# Antibody Fv substitutions against ribosome-binding factor A

The target is ribosome-binding factor A from *Calditerrivibrio nitroreducens*.

Target sequence: MKKETFRDRRVGELLKEEISRIVQYEVKNPNIHGLIITDVVVTKDLSLARVYIRSFDGTDMEVLRQELDLAKNFIYSKLKKSIKIKKVPSLSFFVDNTLDYASKIEELLKQVKQQD

Starting Fv, numbered sequentially along each chain: VH: EVKLHQSGAELVNPGASVKISCKAPGYTSTSSIYEWVKQRPGHGLEWIGEIIASSGETNYNEKFKDKATFTADTSSNTAYMQLSSLTSDDSAVYYCAKGLLNYWGQGTTVTVSS VL: DIELTQSPSSMYASLGERVTITCKASQDIDGYLNWFQQKPGKSPKTLIYHADNLDDGVPSRFSGSGSGQDYSLIISSLEFEDMGIYYCLQDYSDPFTFGGGTKLELK

Predicted structure:
């Protein structure tokens, strides 16, 4: 697998943060809940962003992906208003099938409960 | 809107180390990229480098590779820069910033005594 | 490293005057050029990102232009609050680099 440049990494991290916020606070869809964005992989020309998701509450991840895809234009519209990059990549949503991510989600949830 | 708060001014001896903190109050905005910038009279502004807080991945300006070390604590929304082996050339104001230099801290003055 | 050359290094201008500050890059940077304002005792503040995009809350008298190697910051009608030092920054390639600054003083 080819190592991404740091520009791709920077844009991916900015998108991950801002998409997470938009989905959590601005998307008004009762079918979208209990998801975490695990990674955003941006193409070298910054034209496309692959957004990977997992469920932490047992919701069917393909259902979440489909609901996010339906909300794609709304999410993109919000990104264009809030993220200060030259070109906002087009979004595509994917289920994250990485085996070890469930362990990472458990660690994150433990840290949140210890924080008040 | 977003305000970064940096640790206070430092007066230190040559050869010592100093660790500057940079706290982001936007805890729901888990901005994961912190930039560090040095400002000295006569030398303008210099980009020191950056850290992706979520992964710990760093990207240093080669000029500062042996001088600065970045760390971050995502649970407290705080980034850190340690400056080592201090000399008079390290006396400066140091800024942290987020969002690719769109949100800046107030600066931390480091004075290395001679 | 990409060198940014700002001109002028300092200047005096009158209220209401049109001010132009230039920034020349040592290579084509494809519009990855940002402008910052720093007032005495304060941290830098973004004015323009990516050549010609006005940042939120920045007065409309500020504008940016340019492409390739040549970029400009324009203040259409100078006001008292515009005194300070202006910097350009390229974020096209690592390391990010700043111009030398332009000190703007009111007559």
């Amino acid at each position: 697998m080819k190592k991404e440049t740091f520009r791709d990494r920077r844009v991916g991290e900015l998108l991950k943060e801002e998409i997470s916020r938009i989905v959590q606070y601005e998307v008004k869809n009762p079918n979208i809940h209990g998801l975490i964005i695990t990674d955003v992989v941006v193409t070298k020309d910054l034209s496309l962003a692959r957004v990977y998701i997992r469920s932490f509450d047992g919701t069917d991840m393909e259902v979440l992906r489909q609901e996010l895809d339906l909300a794609k234009n709304f999410i993109y519209s919000k990104l264009k208003k809030s993220i200060k990059i030259k070109k906002v990549p087009s979004l595509s949503f994917f289920v994250d099938n990485t085996l070890d991510y469930a362990s990472k989600i458990e660690e994150l949830l433990k840290q949140v409960k210890q924080q008040d | 809107e977003v305000k970064l708060h940096q640790s206070g001014a430092e007066l230190v001896n040559p050869g010592a180390s100093v660790k500057i903190s940079c706290k982001a109050p936007g805890y729901t905005s888990t901005s994961s990229i912190y930039e560090w910038v040095k400002q000295r009279p006569g030398h303008g502004l210099e980009w020191i480098g950056e850290i992706i807080a979520s992964s710990g991945e760093t990207n240093y300006n080669e000029k500062f590779k042996d001088k600065a070390t970045f760390t971050a604590d995502t649970s407290s929304n705080t980034a850190y820069m340690q400056l080592s082996s201090l000399t008079s050339d390290d006396s400066a104001v140091y800024y942290c910033a987020k969002g690719l230099l769109n949100y800046w801290g107030q600066g931390t003055t480091v004075t290395v005594s001679s | 490293d990409i060198e940014l050359t700002q001109s002028p290094s300092s200047m005096y201008a009158s209220l209401g005057e049109r001010v132009t500050i230039t920034c020349k890059a040592s290579q084509d940077i494809d519009g990855y050029l940002n402008w910052f304002q720093q007032k005495p005792g304060k941290s830098p503040k973004t004015l323009i990102y990516h050549a010609d995009n006005l940042d939120d809350g920045v007065p409309s008298r500020f504008s940016g232009s340019g492409s390739g190697q040549d970029y400009s910051l324009i203040i259409s009608s100078l006001e008292f609050e515009d005194m300070g030092i202006y910097y350009c920054l390229q974020d096209y390639s690592d390391p990010f680099t700043f111009g030398g600054g332009t000190k703007l003083e009111l007559k």

All structures and binding outcomes here are computed, not measured.

## 1. Heavy S31A, light G31Y and light Y92D

With heavy S31A, light G31Y and light Y92D, predicted affinity increases over the starting Fv. The old residues only graze the target. Now heavy A31 rests against target K16 and E17, light Y31 lies against target K86, and light D92 forms a salt bridge and a backbone hydrogen bond with target R7. Light D52 replaces light D30 as the charge partner of target K86. Packing and charge pairing may both contribute, and all three substitutions enter the baseline.

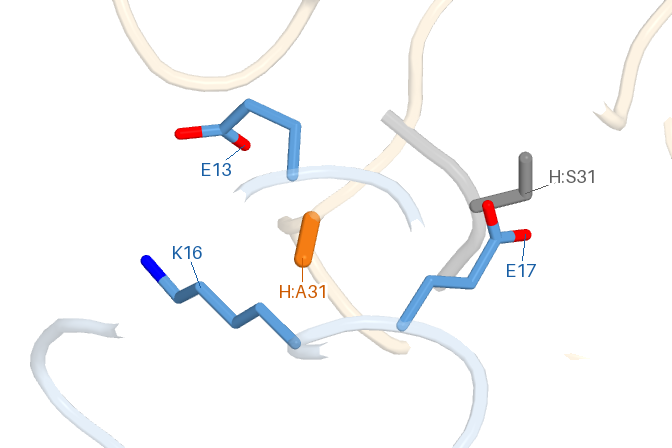
Heavy S31A near target E13, K16 and E17, with the old binder laid onto the new pose, the old side chain gray, the new one orange and target residues blue. Only one of the repeated predictions is pictured each time, with dashes for its possible hydrogen bonds; the text goes by what most predictions agree on, which may be fewer bonds.

## 2. Heavy N102T

Heavy N102T, in CDR-H3, ranks worse than the baseline. Threonine touches target K84 as asparagine does, but light Y49 leaves target I85, and target K86 switches back to light D30. The branched side chain may disturb the surrounding fit, so asparagine stays.

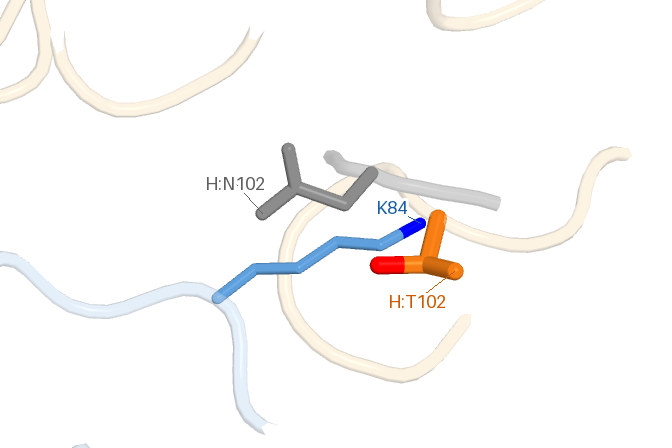
Heavy N102T beside target K84.

## 3. Heavy G99E, light D92H and light F96L

Together, heavy G99E, light D92H and light F96L are expected to reduce affinity sharply. In the baseline, heavy G99 sits near target L14, light D92 pairs with target R7, and light F96 leans on target R10. Crowding a hydrophobic spot with glutamate or losing the salt bridge could be costly, but the model finds no reliable pose to explain the result. None is kept.

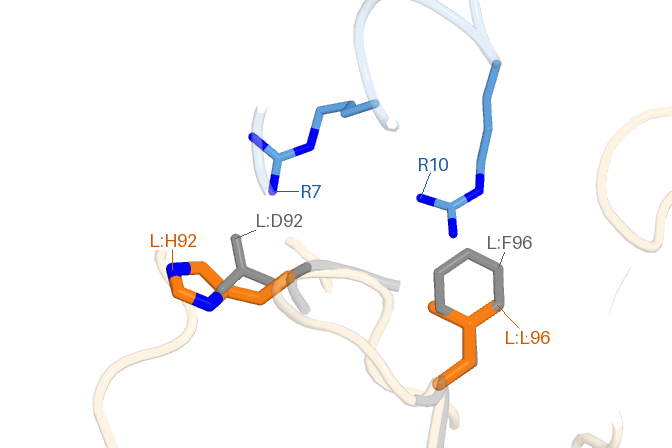
Light D92H and F96L near target R7 and R10, with the variant laid onto the earlier design's pose.

## 4. Heavy L100E

Predicted affinity decreases steeply with heavy L100E in CDR-H3. Glutamate still reaches target R10 and L14, but the salt bridge from heavy K98 to target E17 disappears. Despite the nearby arginine, this site probably needs a nonpolar partner for target L14. Leucine remains.

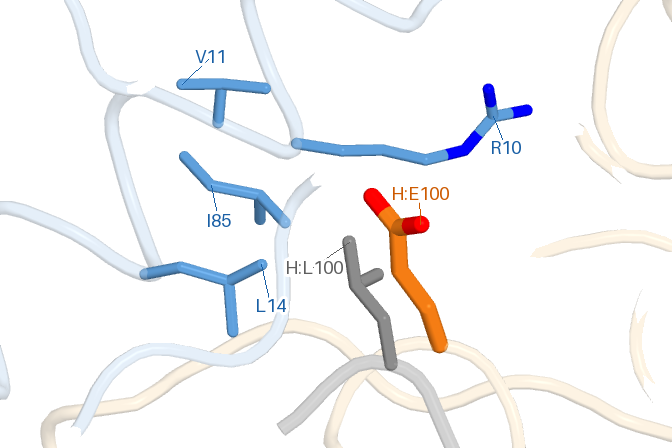
Heavy L100E among target R10, V11, L14 and I85.

## 5. Heavy Y103F

Heavy Y103F is predicted to be harmful and is dropped. This CDR-H3 tyrosine brushes target S82 and K84, whereas phenylalanine makes no lasting contact, and light D55 stops packing against target K84. The hydroxyl may help organize this polar edge.

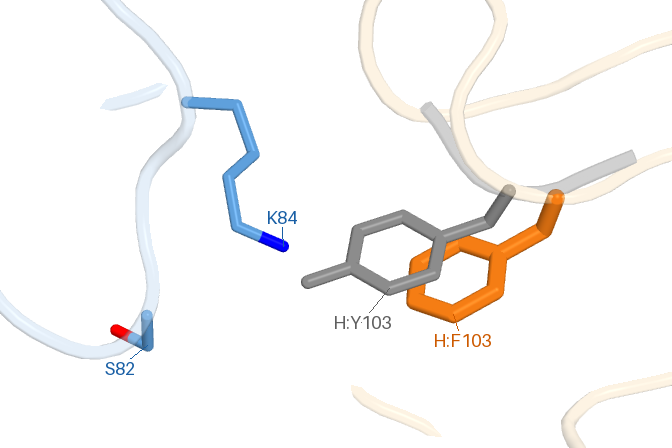
Heavy Y103F with target S82 and K84.

## 6. Light H50Y and light D92Y

The design with light H50Y and D92Y ranks worse. In CDR-L2, tyrosine still touches target K86 but loses histidine's hydrogen bond to that residue's backbone and its contact with target I85. Light Y92 retains the backbone hydrogen bond to target R7 without the salt bridge. Either change could be responsible, and the baseline stands.

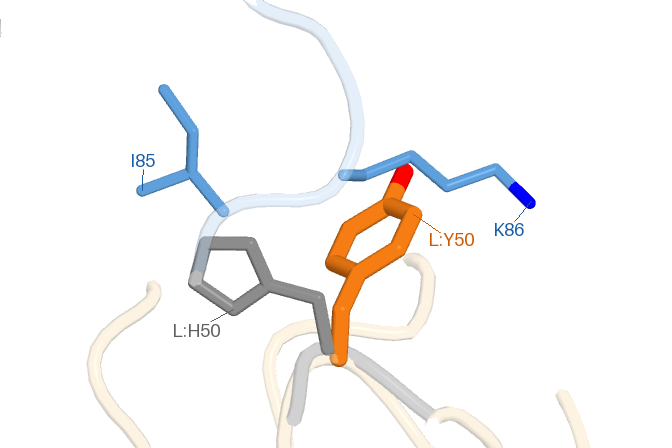
Light H50Y beside target I85 and K86.

## 7. Heavy E50D

Heavy E50D, in CDR-H2, is expected to enhance affinity and joins the baseline. Aspartate preserves the salt bridge to target R10 while giving up packing against target F6 and R10. Light Y32 also gains a hydrogen bond to target R7. The shorter acid may supply the same charge with an easier fit.

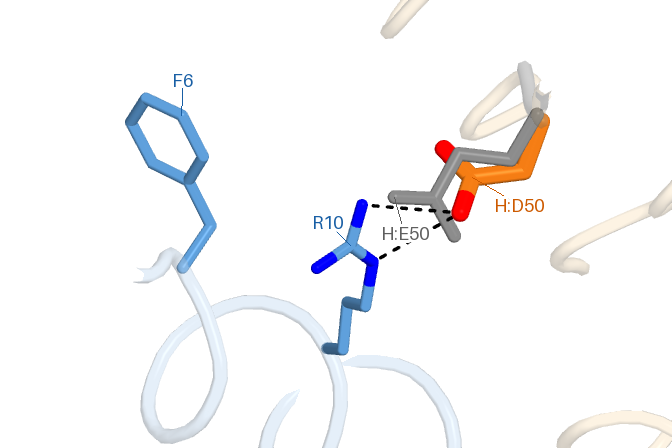
Heavy E50D with target F6 and R10.

## 8. Heavy G99A, light Y32F and light S93K

Combining heavy G99A, light Y32F and light S93K is expected to hurt badly, so none carries forward. No dependable pose emerges, leaving the cause uncertain. Phenylalanine lacks the hydroxyl that light Y32 can offer target R7, lysine brings positive charge near target K3, and alanine may crowd a loop position suited to glycine.

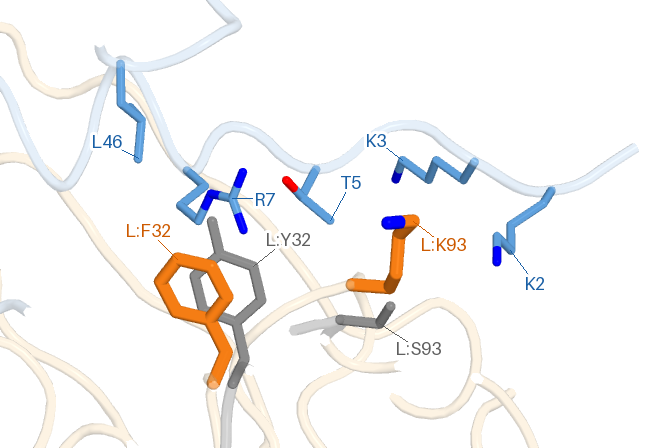
Light Y32F and S93K with target K2, K3, T5, R7 and L46.

## 9. Light Y31D and light F96M

Light Y31D with F96M ranks far worse, and both are discarded. Light D31 loses the tyrosine's contact with target K86, while light M96 meets target F6 instead of R10. The pose shifts, breaking the heavy S54 hydrogen bond to target E13 and the heavy E57 salt bridge to target R9. One or both rings may help orient the Fv.

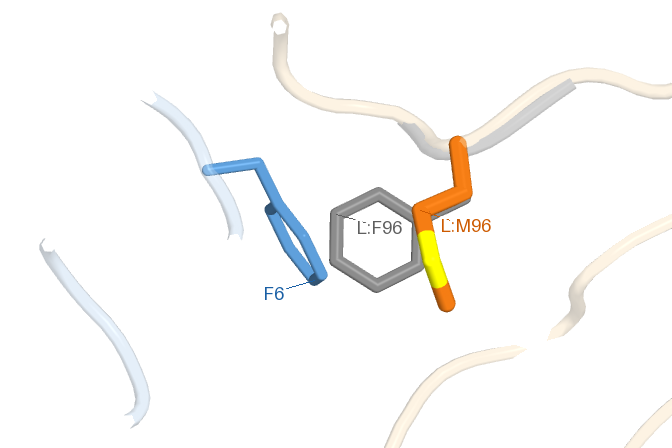
Light F96M near target F6, with the old binder laid onto the new pose.

## 10. Light Y49W

The framework substitution light Y49W is predicted to be harmless, ranking about level with the baseline. Tryptophan keeps tyrosine's contacts with target K84 and I85 and extends to K86, but light Y32 loses its hydrogen bond to target R7. The larger ring seems to fit without net benefit, so tyrosine stays.

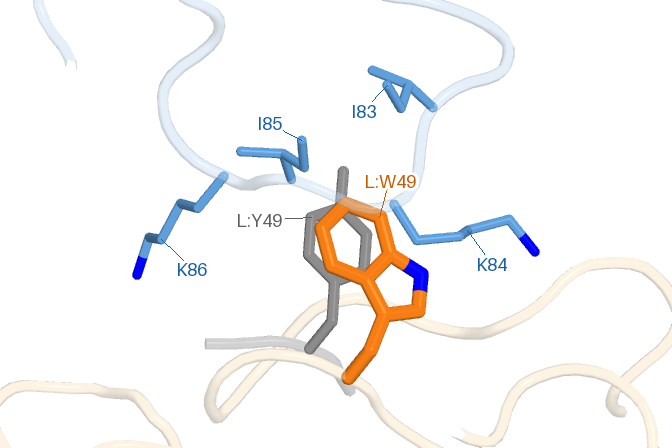
Light Y49W along target I83, K84, I85 and K86.

## 11. Heavy N102Q

Heavy N102Q leaves predicted affinity about the same and is not adopted. Both amides lie against target K84. Given the threonine result, this position may care more about an amide or side-chain shape than about length.

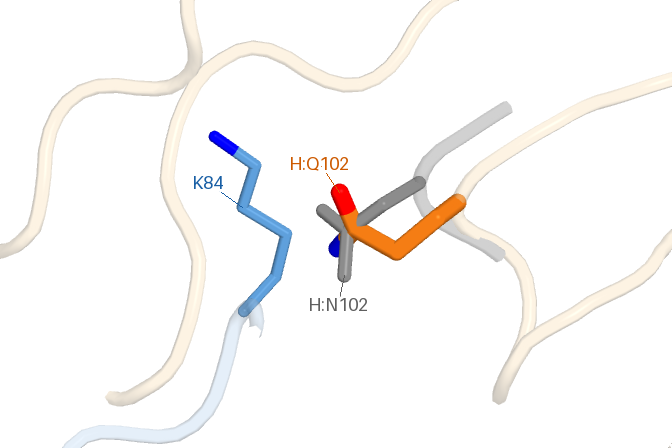
Heavy N102Q beside target K84.

## 12. Heavy N59L, light Y49K and light D91A

Predicted affinity decreases greatly with heavy N59L, light Y49K and light D91A. Beforehand, heavy N59 contacts target F6, light Y49 covers target K84 and I85, and light D91 skims target R7. The variant cannot be placed with confidence. Adding lysine and removing an acid plausibly suit this basic surface poorly, and the baseline is unchanged.

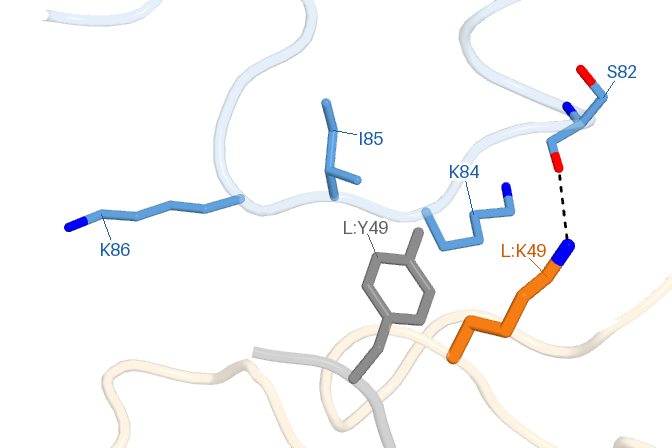
Light Y49K with target S82, K84, I85 and K86.

## 13. Heavy A53K and light S93E

Heavy A53K with light S93E is predicted to be helpful, and the pair enters the baseline. Heavy A53 has no stable contact, whereas K53 hydrogen-bonds through its backbone to target E13, as heavy S32 now does too. Light E93 settles against target K3, which serine only grazes. Better loop placement and an acid near the target's basic N-terminus could each contribute.

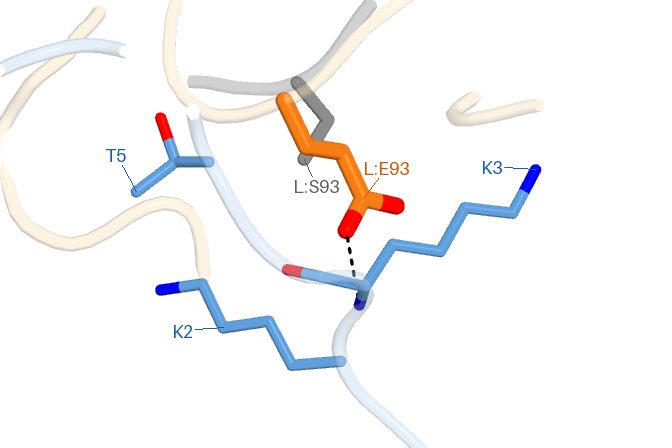
Light S93E near target K2, K3 and T5.

## 14. Heavy Y27F

Heavy Y27F, in CDR-H1, ranks about the same. The ring stays against target Y25 but loses target R21, suggesting that the hydroxyl adds little here. The baseline keeps tyrosine.

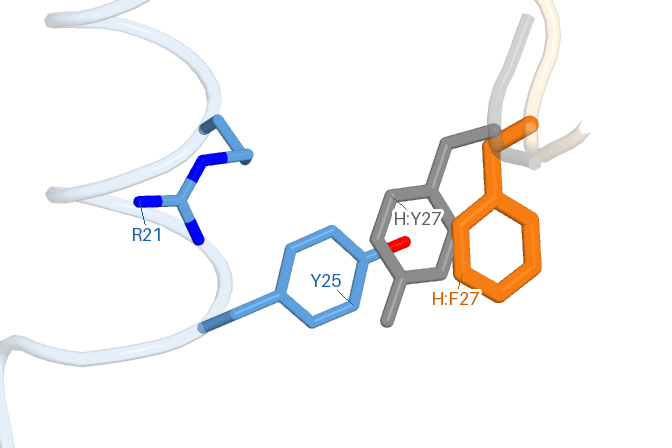
Heavy Y27F with target R21 and Y25.

## 15. Heavy A31S, heavy I33V and light Y31G

Heavy A31S, heavy I33V and light Y31G are together expected to reduce affinity. Serine adds hydrogen bonds to target E13, but valine no longer reaches target R10, and glycine gives up target K86, which pairs with light D30 again. Lost packing may outweigh the new polar contacts. None is retained.

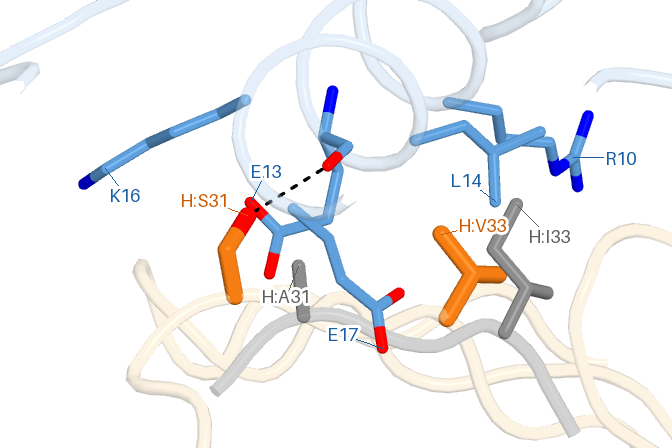
Heavy A31S and I33V with target R10, E13, L14, K16 and E17.

## 16. Light Y31W and light D94K

The design with light Y31W and D94K ranks far worse and is set aside. Tryptophan preserves the contact with target K86. Light K94 loses the aspartate's salt bridge to target R10 and lies against target F6, while heavy E35 takes up the arginine. Charge reversal is the likelier cause, though it is not tested alone.

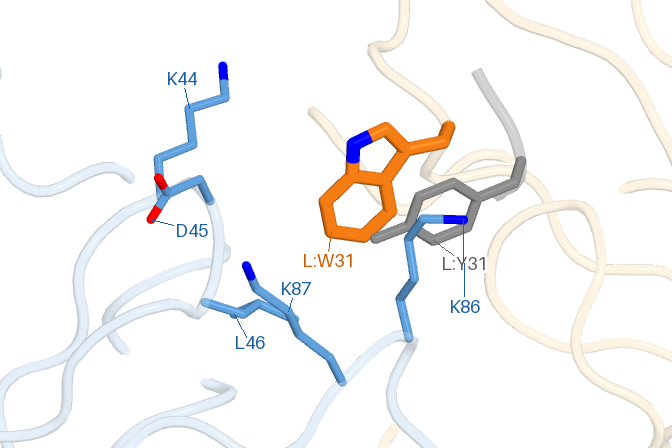
Light Y31W with target K44, D45, L46, K86 and K87.

## What the predictions favor

Design 13 is the best overall and ranks far better than the start, with a confidently predicted interface. It carries heavy S31A, E50D and A53K, and light G31Y, Y92D and S93E.

Final Fv: VH: EVKLHQSGAELVNPGASVKISCKAPGYTSTASIYEWVKQRPGHGLEWIGDIIKSSGETNYNEKFKDKATFTADTSSNTAYMQLSSLTSDDSAVYYCAKGLLNYWGQGTTVTVSS VL: DIELTQSPSSMYASLGERVTITCKASQDIDYYLNWFQQKPGKSPKTLIYHADNLDDGVPSRFSGSGSGQDYSLIISSLEFEDMGIYYCLQDDEDPFTFGGGTKLELK

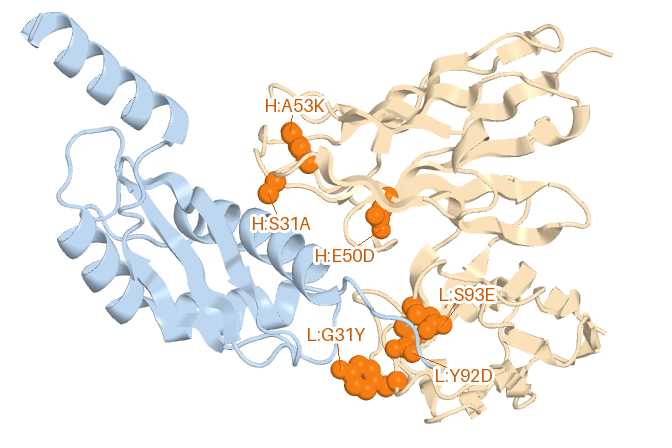
The final complex, with the target pale blue, the binder pale orange and side chains that differ from the start as orange spheres.

The predictions favor acids facing the target's basic residues: heavy D50 and light D94 at target R10, light D92 at target K2 and R7, heavy E57 at target R9, and light D52, D55 and D56 around target K84 and K86. Only the shorter acid at heavy 50 shows a gain in isolation.

They also favor nonpolar heavy I33 and L100 against target R10 and L14, with heavy-chain backbone hydrogen bonds to target E13. Light-chain rings complete the interface: Y31, Y49 and H50 along the target's K84–K86 loop, Y32 at target R7 and F96 at target R10. Tryptophan at light 49, phenylalanine at heavy 27 and glutamine at heavy 102 are tolerated.

The predictions disfavor glutamate at heavy 100, threonine at heavy 102 and phenylalanine at heavy 103. Replacing heavy G99 or placing lysine at light 49, 93 or 94 also looks risky, although that evidence comes only from combined substitutions.